A tryptophan on a loop marks this binding site, which also offers a mostly nonpolar helical patch, a glutamate and several arginines. The target is a DUF3263 domain-containing protein from Microbacterium, and the binder is a helical minibinder of 89 residues. Every structure and every shift in binding described here is a computational prediction, not an experimental observation.

Target sequence: MPTTAELLDFEAAHPTWTGKKEELCISELGLRPARYYVLLHRAAQTREALEHDPITTHRILRRLAAA

Starting binder sequence: SITPDEMRMFRHMVAQAAEVFRGIMENGASKEQIEDAKEMLAVIAMMAEQKLQEAAAAQEEDISEEIAEKMEELRRMYEEVMRRRRELQ

At the start, the binder meets the target with its first two helices. On helix 1, Asp5 rests against target Thr18, Met9 against target Trp17 and Tyr37, and Met13 against target Pro33, Ala34 and Tyr37. Binder His12 hydrogen-bonds to target Glu22, Gln16 lies along target Arg32 and bonds to the backbone of target Ala34, and Glu19 forms a salt bridge with target Arg32. On helix 2, Asp36 pairs with target Arg35 and Arg42, and Glu39 with target Arg42. Binder Met40, Val43, Met46 and Met47 together cover target Ala34, Tyr37, Val38, Leu64 and Ala67.

Each mutant is made from the best design so far, called the reference, and compared with it. All changes are in the binder.

## Mutant 1: positions 8 and 19

Changing arginine 8 to glycine and glutamate 19 to tyrosine is strongly disfavored by the calculation. In the reference, Arg8 only grazes target Gly19, while Glu19 pairs with target Arg32. The mutant cannot be placed reliably on the target, so its contacts are unknown. Glycine may loosen helix 1, and tyrosine gives up a charge suited to arginine, but their effects cannot be separated here. Neither change is kept.

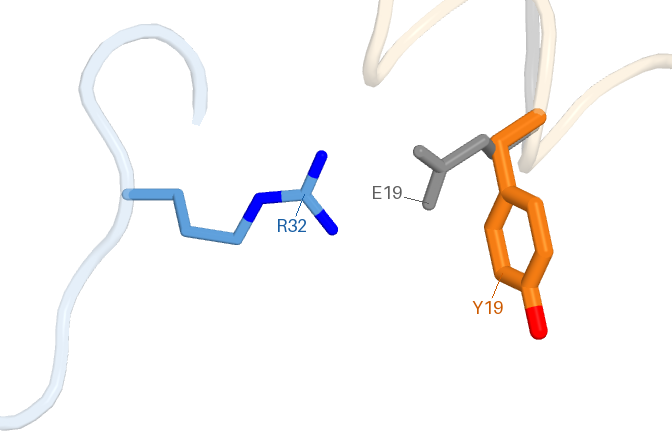
Glutamate 19 to tyrosine near target Arg32, overlaid on the reference pose, with the old side chain in gray, the new one in orange and the target in blue. Only one of the repeated predictions is pictured each time, with dashes for its possible hydrogen bonds; the discussion ignores those that don't recur across predictions.

## Mutant 2: position 12

Histidine 12 to aspartate is predicted to stabilize the complex greatly. The histidine's hydrogen bond to target Glu22 gives way to a salt bridge from Asp12 to target Arg32, and binder Arg8 takes over as the partner of Glu22. Binder Gln16 loses its bond to the target Ala34 backbone, and binder Asp36 its bridge to target Arg35. Better charge matching along helix 1 appears to outweigh those losses. This mutant becomes the reference.

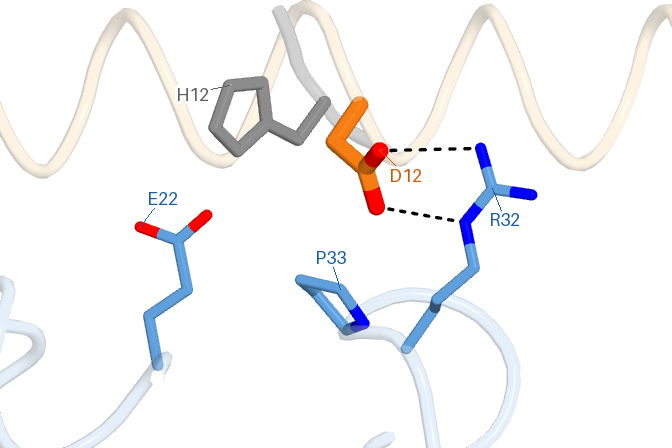
Histidine 12 to aspartate, with target Glu22, Arg32 and Pro33.

## Mutant 3: position 39

Glutamate 39 to glutamine leaves predicted binding about the same. On helix 2, the glutamate lies against target Val38 and forms a salt bridge with target Arg42, whereas glutamine holds that arginine through a hydrogen bond. A neutral partner seems sufficient, perhaps because binder Asp36 already offers the arginine a negative charge. The reference keeps Glu39.

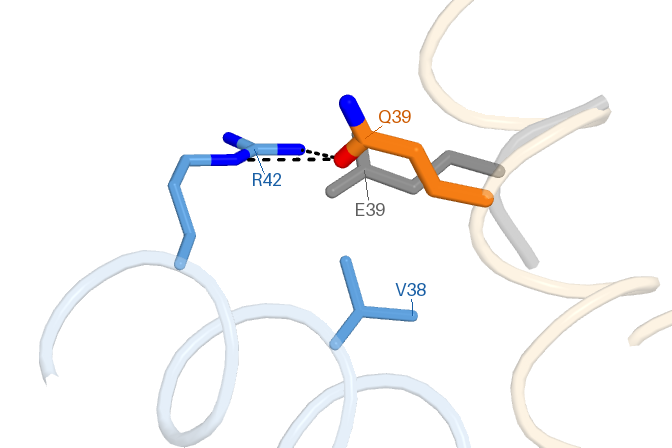
Glutamate 39 to glutamine, with target Val38 and Arg42.

## Mutant 4: position 6

With glutamate 6 changed to arginine, the design is expected to be a much weaker binder. Glu6 brushes target Trp17, while the arginine hydrogen-bonds to the backbone of target Ala67. Binder Gln16 regains its bond to target Ala34, but the bridge from binder Asp12 to target Arg32 breaks. Binder Glu39 and Met46 also lose their packing against target Arg42 and Ala67, respectively. The long, positive side chain may pull the binder into a poorer alignment, and it is not retained.

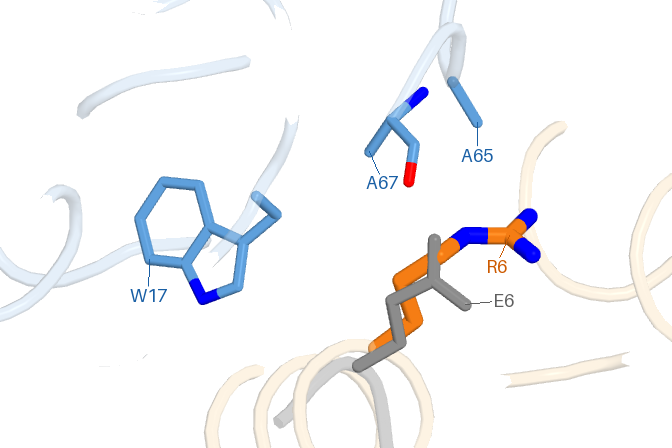
Glutamate 6 to arginine, with target Trp17, Ala65 and Ala67.

## Mutant 5: position 47

Methionine 47 to lysine underperforms badly in silico. Met47 sits on helix 2 against target Tyr37, and with lysine there the model finds no dependable arrangement of the complex. The side chains are similar in length, so a likely cause is the cost of putting a charge into a nonpolar contact. Met47 stays.

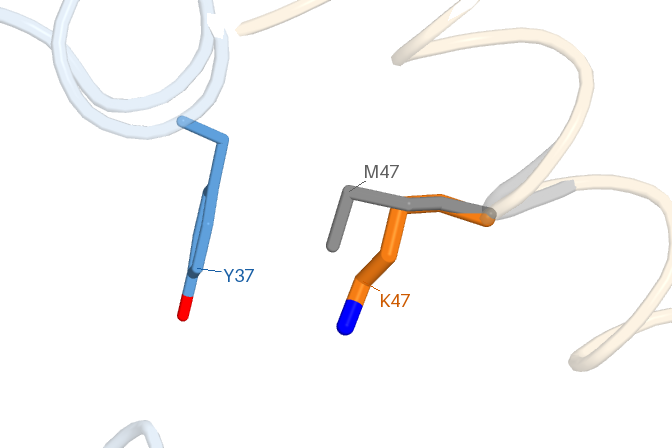
Methionine 47 to lysine, overlaid on the reference pose beside target Tyr37.

## Mutant 6: position 12

Aspartate 12 to asparagine is predicted to destabilize the complex severely. The salt bridge to target Arg32 disappears and Asn12 hydrogen-bonds to target Glu22, as histidine does in the starting design. The bond from binder Gln16 to the target Ala34 backbone returns as well. Because asparagine nearly matches aspartate in size, the comparison points to negative charge as the useful property here. Asp12 is kept.

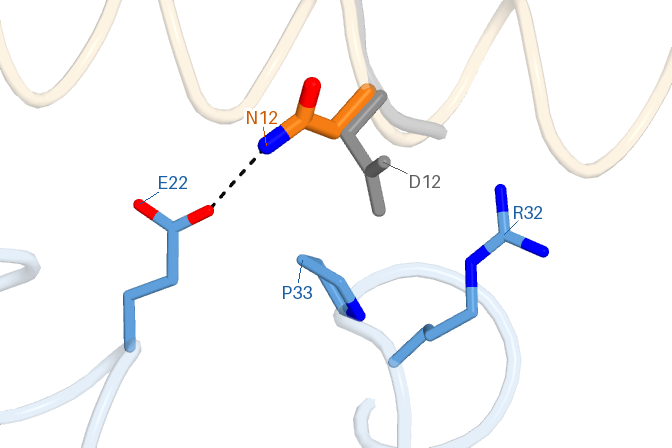
Aspartate 12 to asparagine, with target Glu22, Arg32 and Pro33.

## Mutant 7: position 8

The calculation is essentially indifferent to changing arginine 8 to asparagine. The salt bridge to target Glu22 is lost, and the shorter side chain finds no lasting partner. That bridge therefore seems to add little, which suggests that the gain in mutant 2 owes more to binder Asp12 pairing with target Arg32. The reference is unchanged.

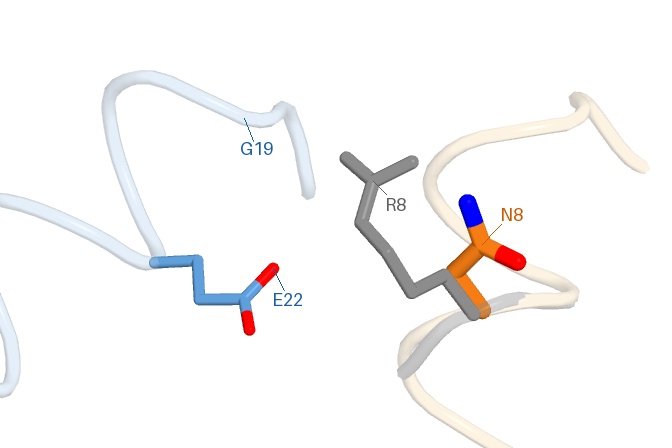
Arginine 8 to asparagine, with target Gly19 and Glu22.

## Mutant 8: position 42

Alanine 42 to serine outperforms the reference in silico. Neither side chain at this helix 2 position makes steady contact with the target. Nearby, however, binder Asp36 recovers its salt bridge to target Arg35, and binder Ile44 settles against target Ala34. The benefit is probably indirect, perhaps a small adjustment in how the helix sits. Ser42 is carried forward in the new reference.

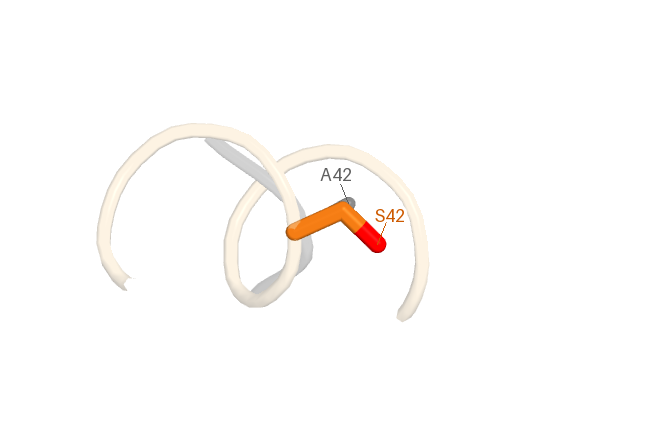
Alanine 42 to serine, with no target residue near enough to show.

## Mutant 9: position 16

Glutamine 16 to glutamate is disfavored by the calculation. Both side chains lie against target Arg32 and Ala34, and glutamate adds hydrogen bonds to the backbone of target Ala34 and Arg35. One helical turn away, though, binder Asp12 loses target Arg32 and ends up near the like charge of target Glu22. Another acid in this stretch may upset a pairing worth more than the added bonds. Gln16 remains.

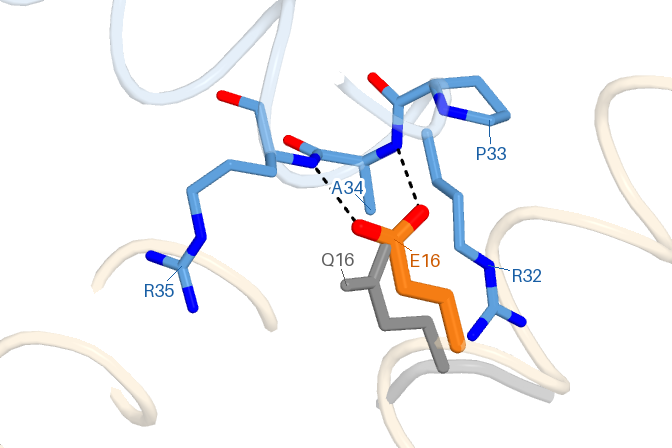
Glutamine 16 to glutamate, with target Arg32, Pro33, Ala34 and Arg35.

## Mutant 10: position 56

Alanine 56 to glutamate performs about as well as the reference in silico. This position lies farther along helix 2, where neither residue engages the target, so the added charge presumably has little to act on. The change is not adopted.

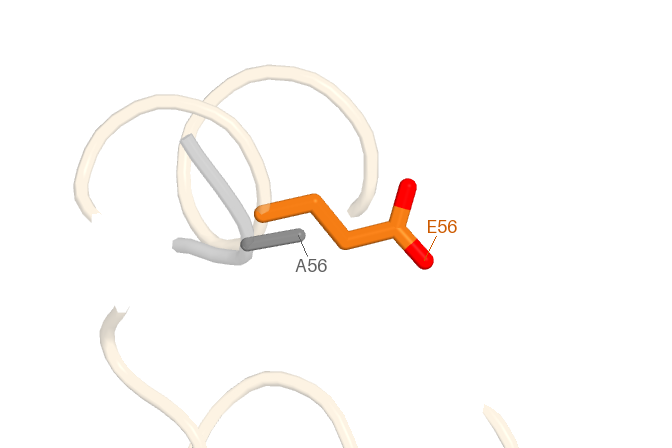
Alanine 56 to glutamate, with no target residue close enough to draw.

## Mutant 11: position 30

Serine 30 to threonine has no appreciable effect on the predicted stability of the complex. The residue belongs to the loop between the binder's first two helices and has no persistent target contact in either form. The reference retains Ser30.

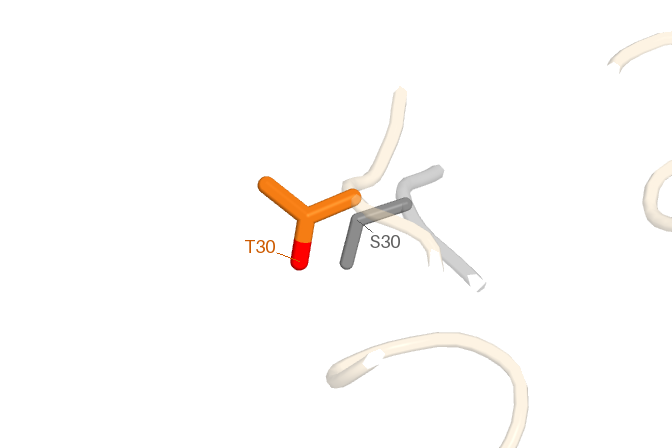
Serine 30 to threonine, with no target residue within drawing range.

## Mutant 12: positions 44 and 88

With isoleucine 44 changed to valine and leucine 88 to alanine, the design is expected to be a stronger binder. Ile44 rests against target Ala34, which the smaller valine only skims. Position 88, on helix 3, makes no steady target contact before or after. Binder Gln16 gains a hydrogen bond to the backbone of target Arg35, while binder Glu39 comes away from target Val38. Less bulk at position 44 may let the helices seat better, but neither change is tested alone, so the credit belongs to the pair. Both enter the reference.

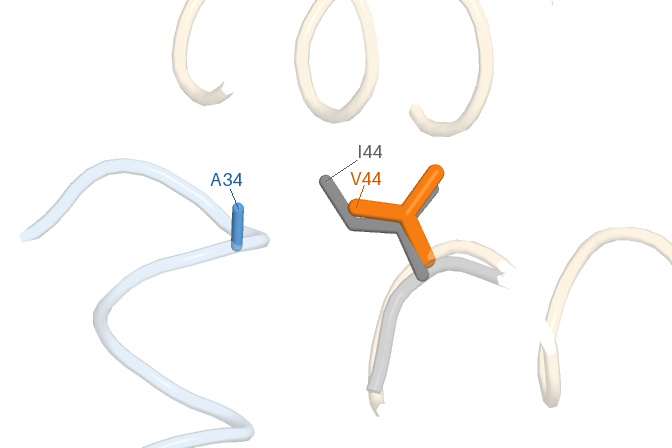
Isoleucine 44 to valine, with target Ala34.

## Mutant 13: position 16

Glutamine 16 to glutamate, made in the updated reference, is predicted to destabilize the complex. Gln16 already bonds to the target Arg35 backbone, and glutamate adds a bond to that of target Ala34. Binder Glu39 also returns to target Val38. As in mutant 9, however, binder Asp12 parts from target Arg32 and sits near target Glu22, supporting the idea that an acid at position 16 interferes with the one at position 12. The change is dropped.

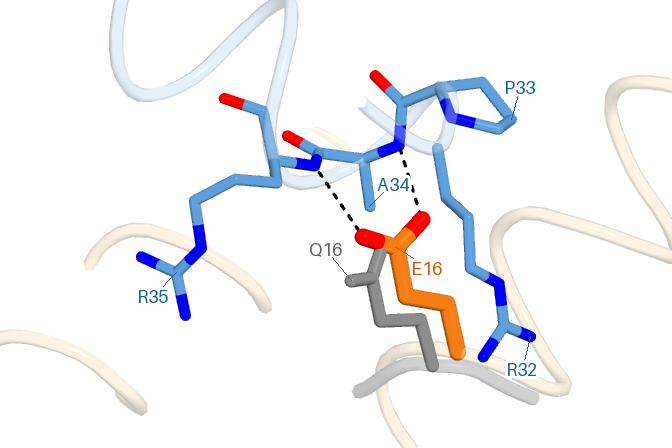
Glutamine 16 to glutamate, shown among target Arg32, Pro33, Ala34 and Arg35.

## Mutant 14: positions 19 and 46

The combination of glutamate 19 to tyrosine and methionine 46 to tryptophan underperforms by a wide margin in silico. In the reference, Glu19 pairs with target Arg32, and Met46 fits against target His41, Leu64 and Ala67. No trustworthy placement emerges for the mutant. Tyr19 is shared with mutant 1, which casts suspicion on it, but a bulky, rigid tryptophan could also fit poorly where flexible methionine sits. Neither change is carried forward.

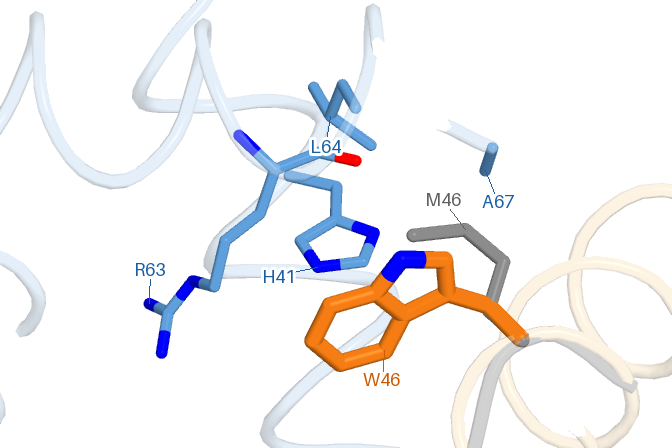
Methionine 46 to tryptophan, overlaid on the reference pose with target His41, Arg63, Leu64 and Ala67.

## Mutant 15: position 44

Valine 44 to leucine is heavily disfavored by the calculation. Valine's light touch on target Ala34 vanishes, and binder Asp12 leaves target Arg32 for the vicinity of target Glu22. Binder Gln16 and Met40 both lose their hold on target Arg35. New packing of binder Met13 on target Tyr37, and of binder Glu39 on target Val38, does not compensate. Since the equally large isoleucine is tolerated in earlier references, shape may be the issue: valine and isoleucine branch next to the backbone, while leucine branches farther out. Val44 stays.

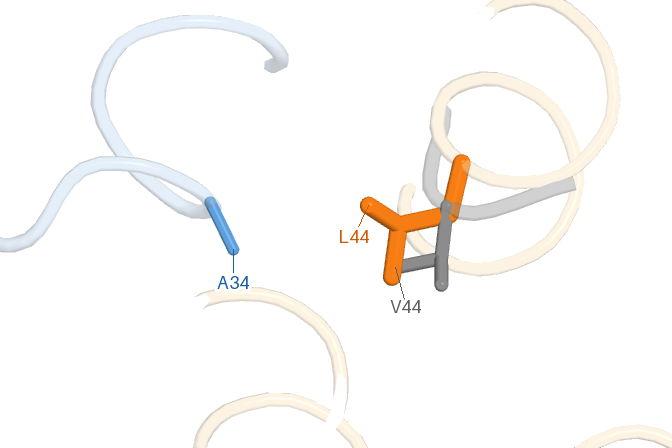
Valine 44 to leucine, with target Ala34.

## Mutant 16: position 6

Changing glutamate 6 to aspartate is expected to give a weaker binder. Both residues make only glancing contact with target Trp17, so the contacts do not explain the result. Aspartate's lower tendency to form a helix is one possible cause. Glu6 is retained.

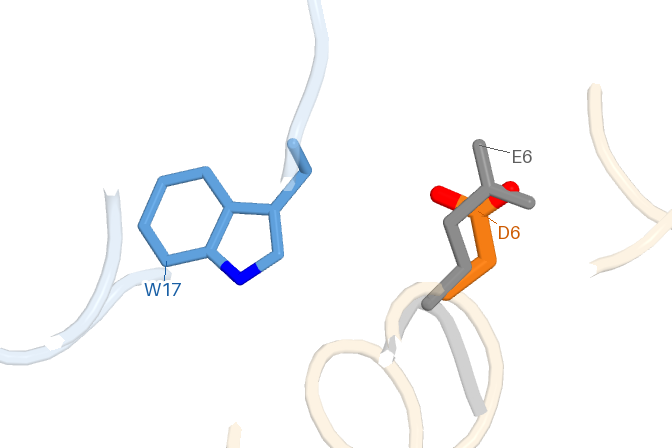
Glutamate 6 to aspartate, with target Trp17.

## Mutant 17: position 56

Alanine 56 to glutamate, now alongside Val44 and Ala88, is neither favored nor disfavored by the calculation. As in mutant 10, the position has no steady partner on the target with either side chain. The reference stands.

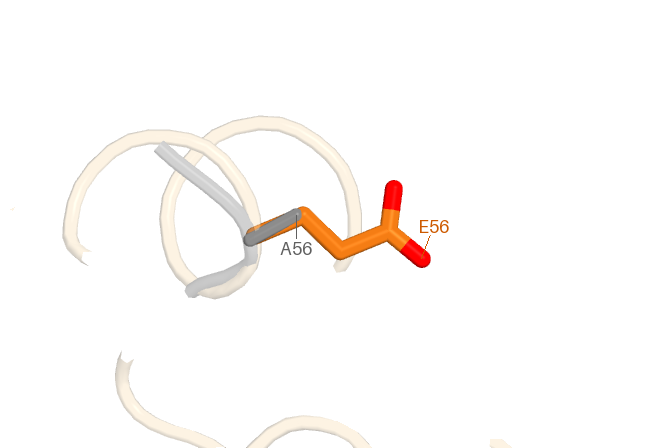
Alanine 56 to glutamate, with no target residue near enough to appear.

## What the predictions favor

The best design is mutant 12, which is expected to be a much stronger binder than the start. It carries histidine 12 to aspartate, alanine 42 to serine, isoleucine 44 to valine and leucine 88 to alanine, and its interface is modelled with confidence.

Final binder sequence: SITPDEMRMFRDMVAQAAEVFRGIMENGASKEQIEDAKEMLSVVAMMAEQKLQEAAAAQEEDISEEIAEKMEELRRMYEEVMRRRREAQ

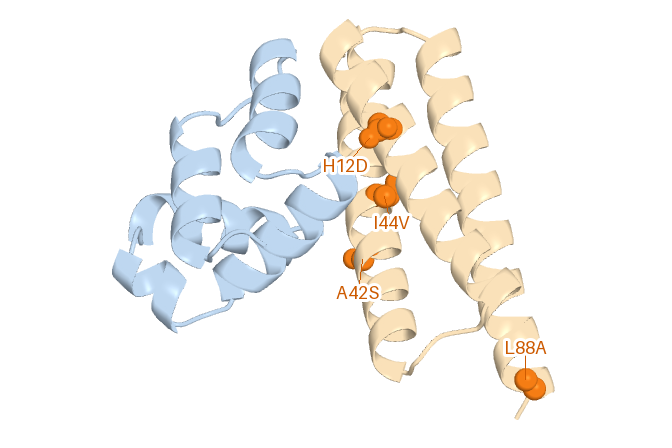
The whole final complex, with the target in pale blue, the binder in pale orange and the side chains that differ from the start as orange spheres.

The predictions favor acids placed precisely against the target's arginines. The clearest case is binder Asp12, which shares target Arg32 with binder Glu19 and far outperforms histidine or asparagine. Between those acids, binder position 16 does better as neutral glutamine than as glutamate. On helix 2, Asp36 pairs with target Arg35 and Arg42. Other salt bridges seem dispensable, since binder positions 8 and 39 each accept a neutral amide.

Nonpolar side chains carry much of the remaining interface. Binder Met9 and Met13 cover target Trp17, Pro33 and Ala34, while binder Met40, Val43, Met46 and Met47 cover the surface around target Tyr37, Val38, His41 and Leu64. Of these binder residues, only Met47 is tested alone, and it is strongly preferred over lysine. At the margins, the calculation favors Glu6, Ser42, and Val44 together with Ala88.

The predictions argue against arginine or aspartate at binder position 6 and leucine at position 44, and against Tyr19 combined with either Gly8 or Trp46. Above all, they disfavor changes that separate binder Asp12 from target Arg32, even when new hydrogen bonds or packing appear elsewhere.